Researcher: The target is endoribonuclease YbeY from a candidate division WOR-3 bacterium: MIKAMLPGRPLSQKLLKPTKKKVKVNIFGIKNGKLKKEITKLINQILKKEKIKTKELNLIICDDEFIKKLNRKFLKRNYPTDVLAFNFDKDFLGEIYVSKDQALKQAKEDKVKYTYRLKYLILHGLFHLLSYSHSEMERLIVKYL

The starting minibinder is: MKSNADAFEEIFDEAYEIMKEYSTSEKEFRRALRRLRVQLLKVAVESPLSSEEIYEEMEEIAKKAIARFLQ

Computed backbone of the complex, before any changes:
């Protein structure tokens, strides 16, 4: 199995590798490529542990105005929110909307890095989609960050 | 002019209803919707254009997606 694992190996080596489909993660509203890669890696690590496969996830980093409009329509609520997470079919894990304005505000209030608070809110939405209780979410989020 | 969020939802919902009415394959219907949603989100969230230009672009994206799906 040794050297046969190099690029250009025989087709039989290709067939022996598990070709597992993973969740397709589409991220919008992040310009920083390094941060985008870090977030994608973090999400994939969690989804692998949760054994989630062959689904699609949209992550949208947006402003307060955008998320407030969606919150009013989908949840019929009129309150400020930092994270909105929901799903709409079985082939779709769901969508996570995170307010960058709220992430920045909370990071300043809690004296943490913006990127830490942003990831925290993303994971909060993700664990919500995975049906964890709020108490479970808090412990798990800290563990992964 | 409506916000980018309102425009996104309105345009997606209209495309959804049109595609649903003429759908002959649940698999292809959902695939087309997911593709459309990704395309619209990219414009609605990341485009540097004015809200009017973004609305027009989202309409064109939806029209093309519907036309392709109905072919």
């Amino acid at each position: 199995m040794i050297k046969a694992m190099l690029p250009g190996r025989p087709l039989s080596q290709k067939l022996l590798k598990p070709t597992k489909k993973k969740v397709k993660v589409n991220i919008f509203g992040i310009k920083n490529g390094k941060l985008k890669k870090e977030i994608t890696k973090l999400i994939n690590q969690i989804l692998k542990k949760e054994k989630i496969k062959t689904k699609e996830l949209n992550l949208i980093i947006c402003d307060d105005e955008f998320i407030k409009k969606l919150n009013r329509k989908f949840l019929k609520r009129n309150y400020p929110t930092d994270v909105l997470a929901f799903n709409f079919d079985k082939d779709f894990l769901g969508e996570i909307y995170v307010s960058k304005d709220q992430a920045l505000k909370q990071a300043k209030e809690d004296k943490v890095k913006y990127t830490y608070r942003l990831k925290y809110l993303i994971l909060h939405g993700l664990f919500h989609l995975l049906s964890y209780s709020h108490s479970e979410m808090e412990r798990l989020i800290v563990k992964y960050l | 002019m409506k916000s980018n969020a309102d425009a996104f939802e309105e345009i997606f919902d209209e495309a959804y209803e049109i595609m649903k009415e003429y759908s002959t394959s649940e698999k292809e219907f959902r695939r087309a919707l997911r593709r459309l949603r990704v395309q619209l989100l990219k414009v609605a969230v990341e485009s540097p254009l004015s809200s009017e230009e973004i609305y027009e672009e989202m309409e064109e994206i939806a029209k093309k997606a519907i036309a392709r799906f109905l072919q």

Modeller: All structures and binding effects here are computed predictions, not measurements.

Researcher: Take E46Y. The binder's Glu46, on helix 2, rests against the target's Phe28 and hydrogen-bonds to the backbone of Gly29. Does predicted binding go up, go down or stay flat?

Modeller: Down, so the starting design remains the parent. No reliable pose emerges. Tyrosine probably cannot reproduce glutamate's hold on that loop backbone.

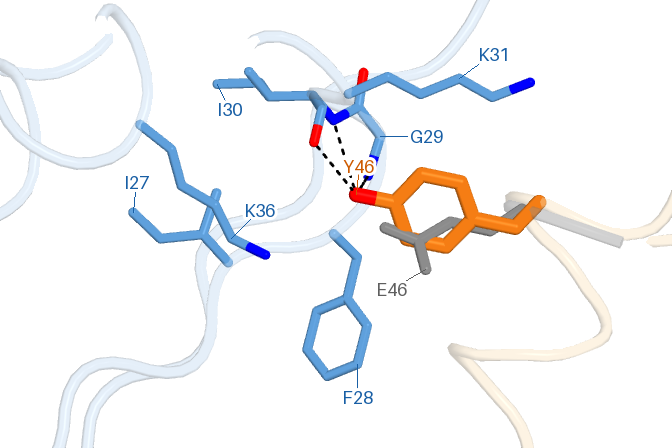
E46Y near the target's Phe28, Gly29 and Ile30, with the old side chain gray, the new one orange and target residues blue. Dashes in these pictures mark polar contacts in a single prediction; the text follows the consensus of the predictions, so the two can differ.

Researcher: In V45F, the binder's Val45, also on helix 2, starts out against the target's Phe28, Ile60 and Phe66. How should the variant rank against the parent?

Modeller: Far below it in predicted binding, with no dependable placement. The patch is hydrophobic, but a rigid aromatic ring may be too bulky for it.

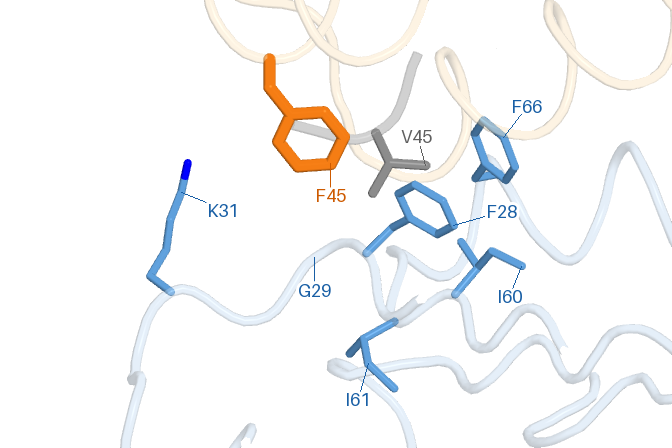
V45F overlaid on the parent's pose, near the target's Phe28, Ile60 and Phe66.

Researcher: L41P replaces a helix 2 leucine lying across the target's strand residues Phe28, Asn58 and Ile60. Should I expect binding to stay intact or change?

Modeller: Expect a large change for the worse. The binder's position becomes uncertain. Proline lacks leucine's reach and a backbone NH, so it likely damages both the packing and the helix.

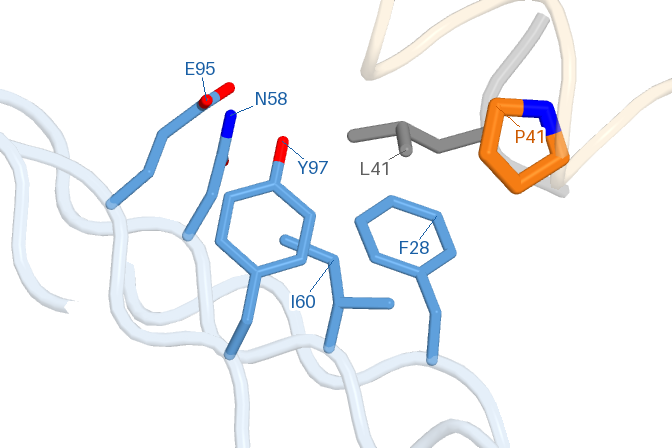
L41P beside the target's Phe28, Asn58 and Ile60.

Researcher: The binder's Arg37, on helix 2, touches the target's Phe88, forms a salt bridge with Glu95 and hydrogen-bonds to Tyr97. What is the expected affinity change for R37M?

Modeller: A large decrease, and no trustworthy pose. Methionine keeps a long, flexible chain but lacks the charged tip, which suggests the polar interactions matter.

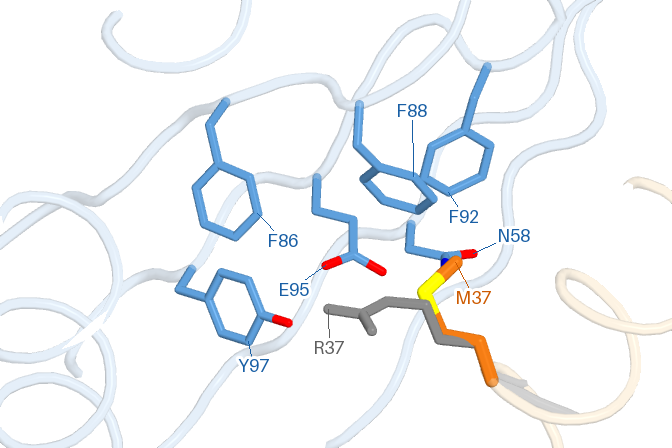
R37M overlaid on the parent's pose, near the target's Phe88, Glu95 and Tyr97.

Researcher: K42P edits a helix 2 lysine that leans on the target's Phe28. Up, down or flat?

Modeller: Sharply down in the prediction, without a settled pose. Lysine's contact with the ring may matter, and proline could also distort the helix.

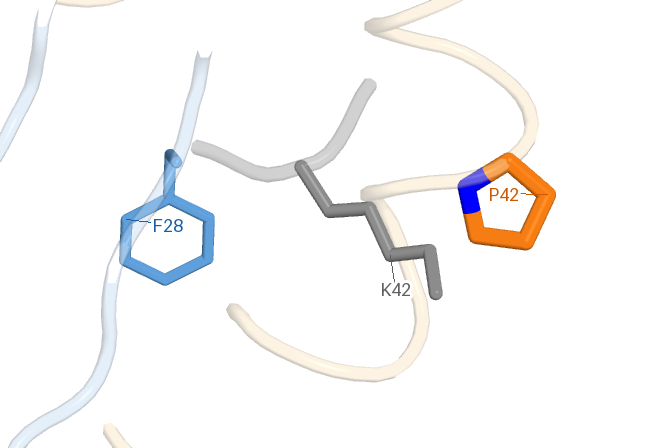
K42P overlaid on the parent's pose, beside the target's Phe28.

Researcher: On helix 1, the binder's Asp6 forms a salt bridge with the target's Lys69. Where does D6K rank?

Modeller: Far below the parent in modelled binding, and it cannot be placed reliably. The edit presumably turns attraction into repulsion between lysines.

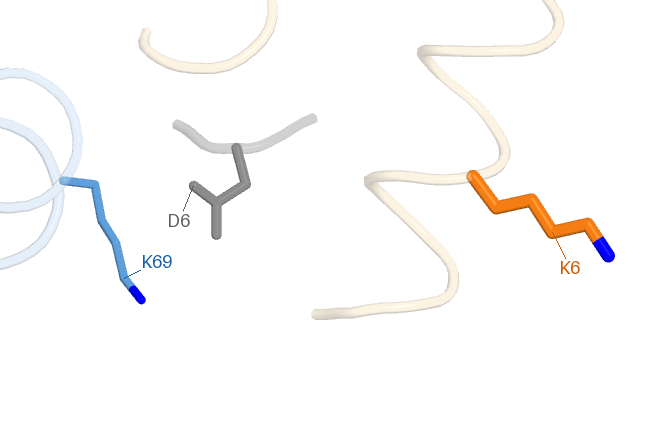
D6K overlaid on the parent's pose, beside the target's Lys69.

Researcher: R37Y returns to the binder arginine that contacts the target's Phe88, Glu95 and Tyr97. Does it leave binding intact?

Modeller: It is predicted to change it greatly for the worse, leaving the pose unresolved. Tyrosine can donate a hydrogen bond but, like methionine, offers no positive charge to Glu95.

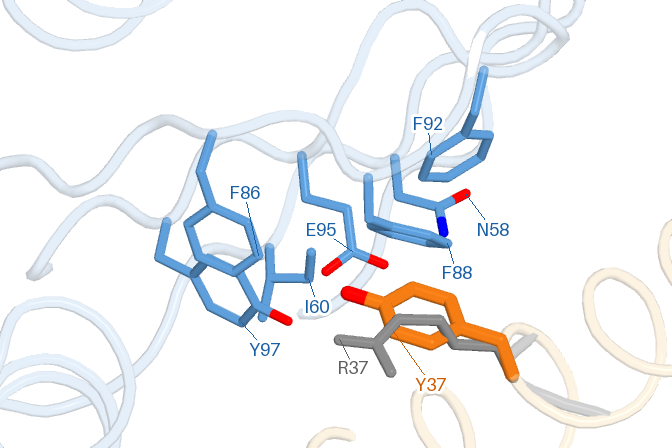
R37Y overlaid on the parent's pose, near the target's Phe88, Glu95 and Tyr97.

Researcher: E46D shortens the binder glutamate that touches the target's Phe28 and bonds to the Gly29 backbone. What affinity change is expected?

Modeller: A large decrease, with no convincing pose. Aspartate keeps the charge but may fall short of the backbone. Together with the tyrosine result, this suggests that both length and end group count.

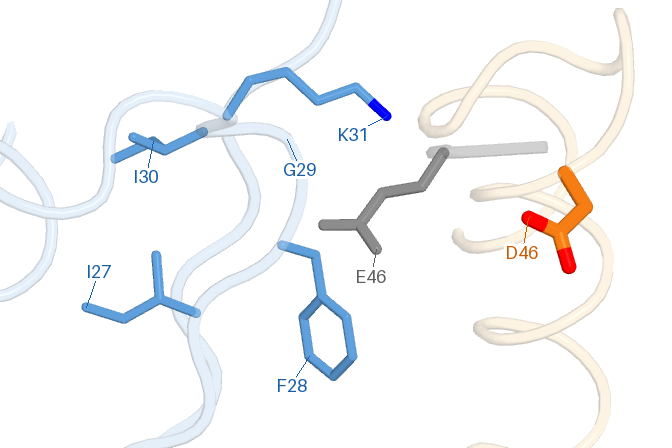
E46D overlaid on the parent's pose, near the target's Phe28 and Gly29.

Researcher: K42M puts methionine in place of the binder lysine resting on the target's Phe28. Which way does binding move?

Modeller: Far down, as computed, with the placement in doubt. Methionine suits helices, so helix breaking alone cannot explain this position. Lysine's charge may matter, though its contact with Phe28 does not show why.

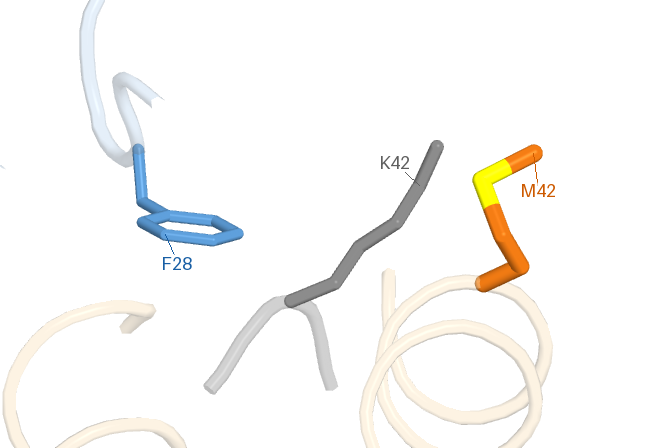
K42M overlaid on the parent's pose, beside the target's Phe28.

Researcher: V45I adds a carbon to the binder valine that meets the target's Phe28, Ile60 and Phe66. How does it rank?

Modeller: Above the parent in predicted binding, so it becomes the new parent. Ile45 keeps the same partners, while the pose shifts and the binder's Ala44 leaves Phe66. A little extra aliphatic bulk probably fills space that cannot take phenylalanine.

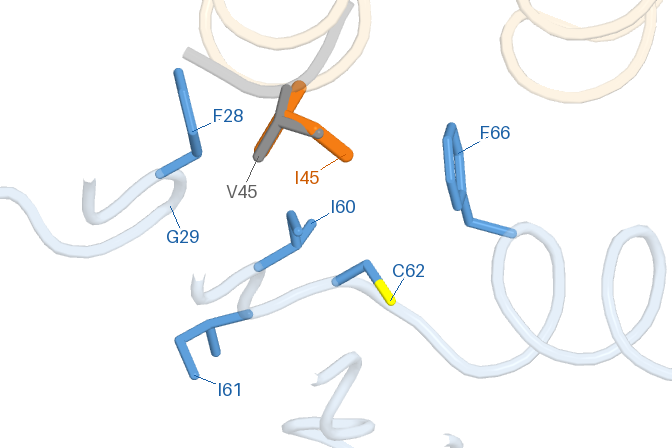
V45I among the target's Phe28, Ile60 and Phe66.

Researcher: The binder's Ala5, on helix 1, sits against the target's Phe66 and Lys69. Should I expect A5I to change binding?

Modeller: Yes, expect it to be much worse. Ile5 keeps those contacts and reaches the target's Leu70, but the pose moves and the binder's Glu9 loses Leu70. The larger side chain may wedge the helices out of their preferred fit.

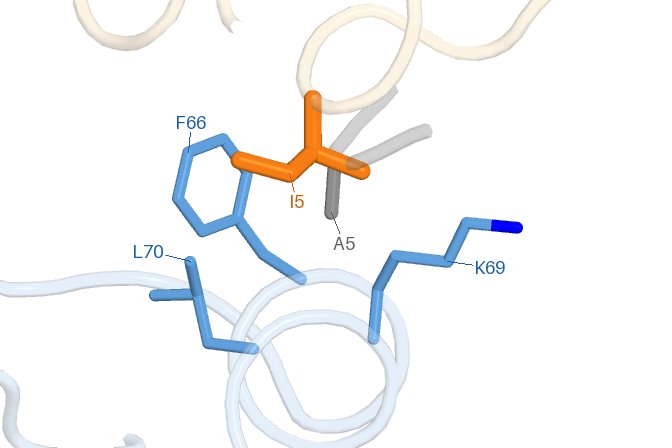
A5I beside the target's Phe66, Lys69 and Leu70.

Researcher: V38Y replaces a helix 2 valine that touches the target's Phe28. What is the expected affinity change?

Modeller: None to speak of, so the parent stays. Tyr38 contacts both Phe28 and the target's Asn26 in a shifted pose. There seems to be room for a ring, but no net reward.

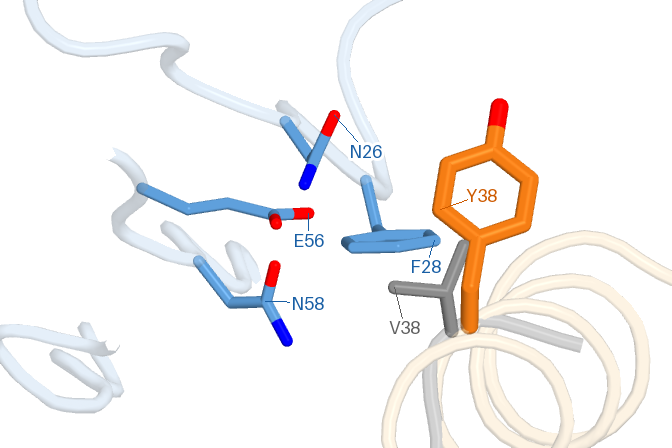
V38Y near the target's Asn26 and Phe28.

Researcher: L33I edits a helix 2 leucine with no consistent target contact. Up, down or flat?

Modeller: Flat in the prediction, and the edit is not kept. Ile33 only grazes the target's Phe88, probably too lightly to matter.

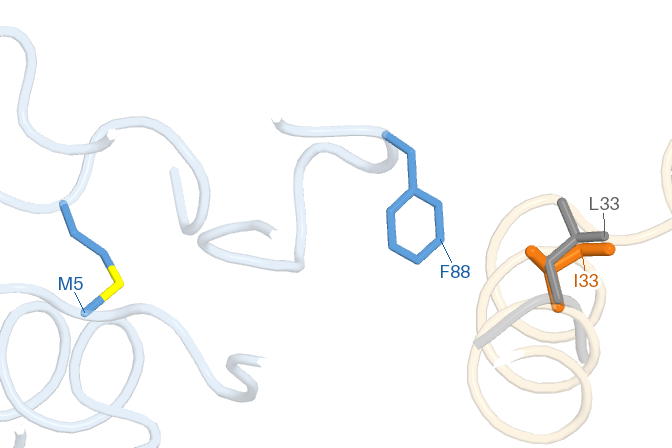
L33I near the target's Met5 and Phe88.

Researcher: V38N makes the binder's valine beside the target's Phe28 polar. Where does this variant rank?

Modeller: Above the parent in modelled binding, and it takes over as parent. Asn38 keeps the Phe28 contact and hydrogen-bonds to the target's Asn58, while the binder's Ala44 regains Phe66. A short amide apparently suits this polar spot on the strands, making a bond that neither valine nor tyrosine does.

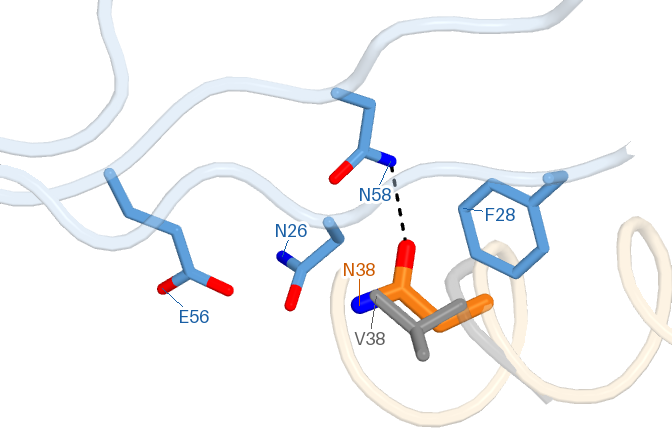
V38N near the target's Asn26, Phe28 and Asn58.

Researcher: In this parent, the binder's Glu9, on helix 1, touches the target's Leu70. Does E9L leave binding intact or change it?

Modeller: It is predicted to change it for the better, giving a new parent. Leu9 lies against the target's Leu70, Lys73 and Phe74, a largely greasy surface that likely prefers leucine to a carboxylate. The gain comes even though the binder's Arg34 loses its salt bridge to the target's Glu56, and Arg37 its contact with Phe88.

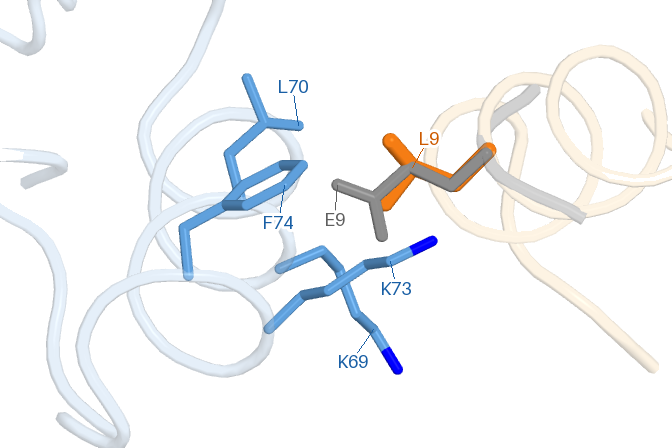
E9L beside the target's Leu70, Lys73 and Phe74.

Researcher: R37E reverses the charge of the binder arginine, which still pairs with the target's Glu95 and hydrogen-bonds to Tyr97. What affinity change is expected?

Modeller: A decrease, so the parent stays. Both interactions disappear, and Glu37 sits close to the like-charged Glu95, which probably repels it. The drop is milder than with methionine or tyrosine, but those edits have a different parent.

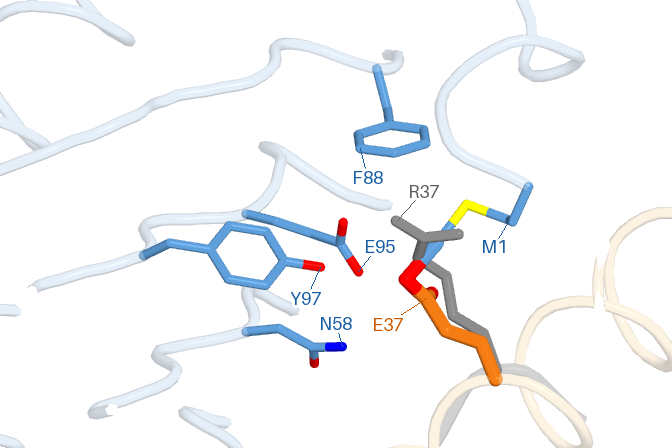
R37E near the target's Glu95 and Tyr97.

Researcher: Which design is best overall?

Modeller: The one carrying E9L+V38N+V45I. It is predicted to bind far better than the starting design, and its modelled interface is confident.

Its sequence is: MKSNADAFLEIFDEAYEIMKEYSTSEKEFRRALRRLRNQLLKVAIESPLSSEEIYEEMEEIAKKAIARFLQ

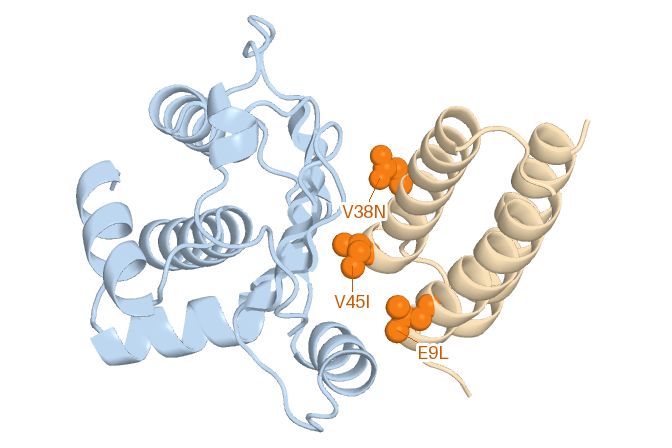
The final complex, with the target pale blue, the binder pale orange and the side chains changed by E9L+V38N+V45I as orange spheres.

Researcher: What does this target want from a binder?

Modeller: The predictions favor aliphatic side chains of the right size on its hydrophobic surfaces. On binder helix 2, Leu41 and Ile45 cover the target's Phe28 and Ile60, with Ile45 also reaching Phe66. On helix 1, Leu9 meets the target's Leu70 and Phe74, while position 5 does better as a small alanine.

Around that core, they favor well-matched polar partners: the binder's Arg37 for the target's Glu95 and Tyr97, Asn38 for Asn58, Glu46 for the Gly29 backbone and Asp6 for Lys69. The binder's Lys42 is also worth keeping against Phe28, though the reason is unclear.

They disfavor proline in the contacting part of helix 2, an aromatic ring at binder position 45, extra bulk at position 5, a shorter or aromatic residue at 46, and removing or reversing the charge in the salt bridges tested. Simply touching more of the target does not guarantee better predicted binding.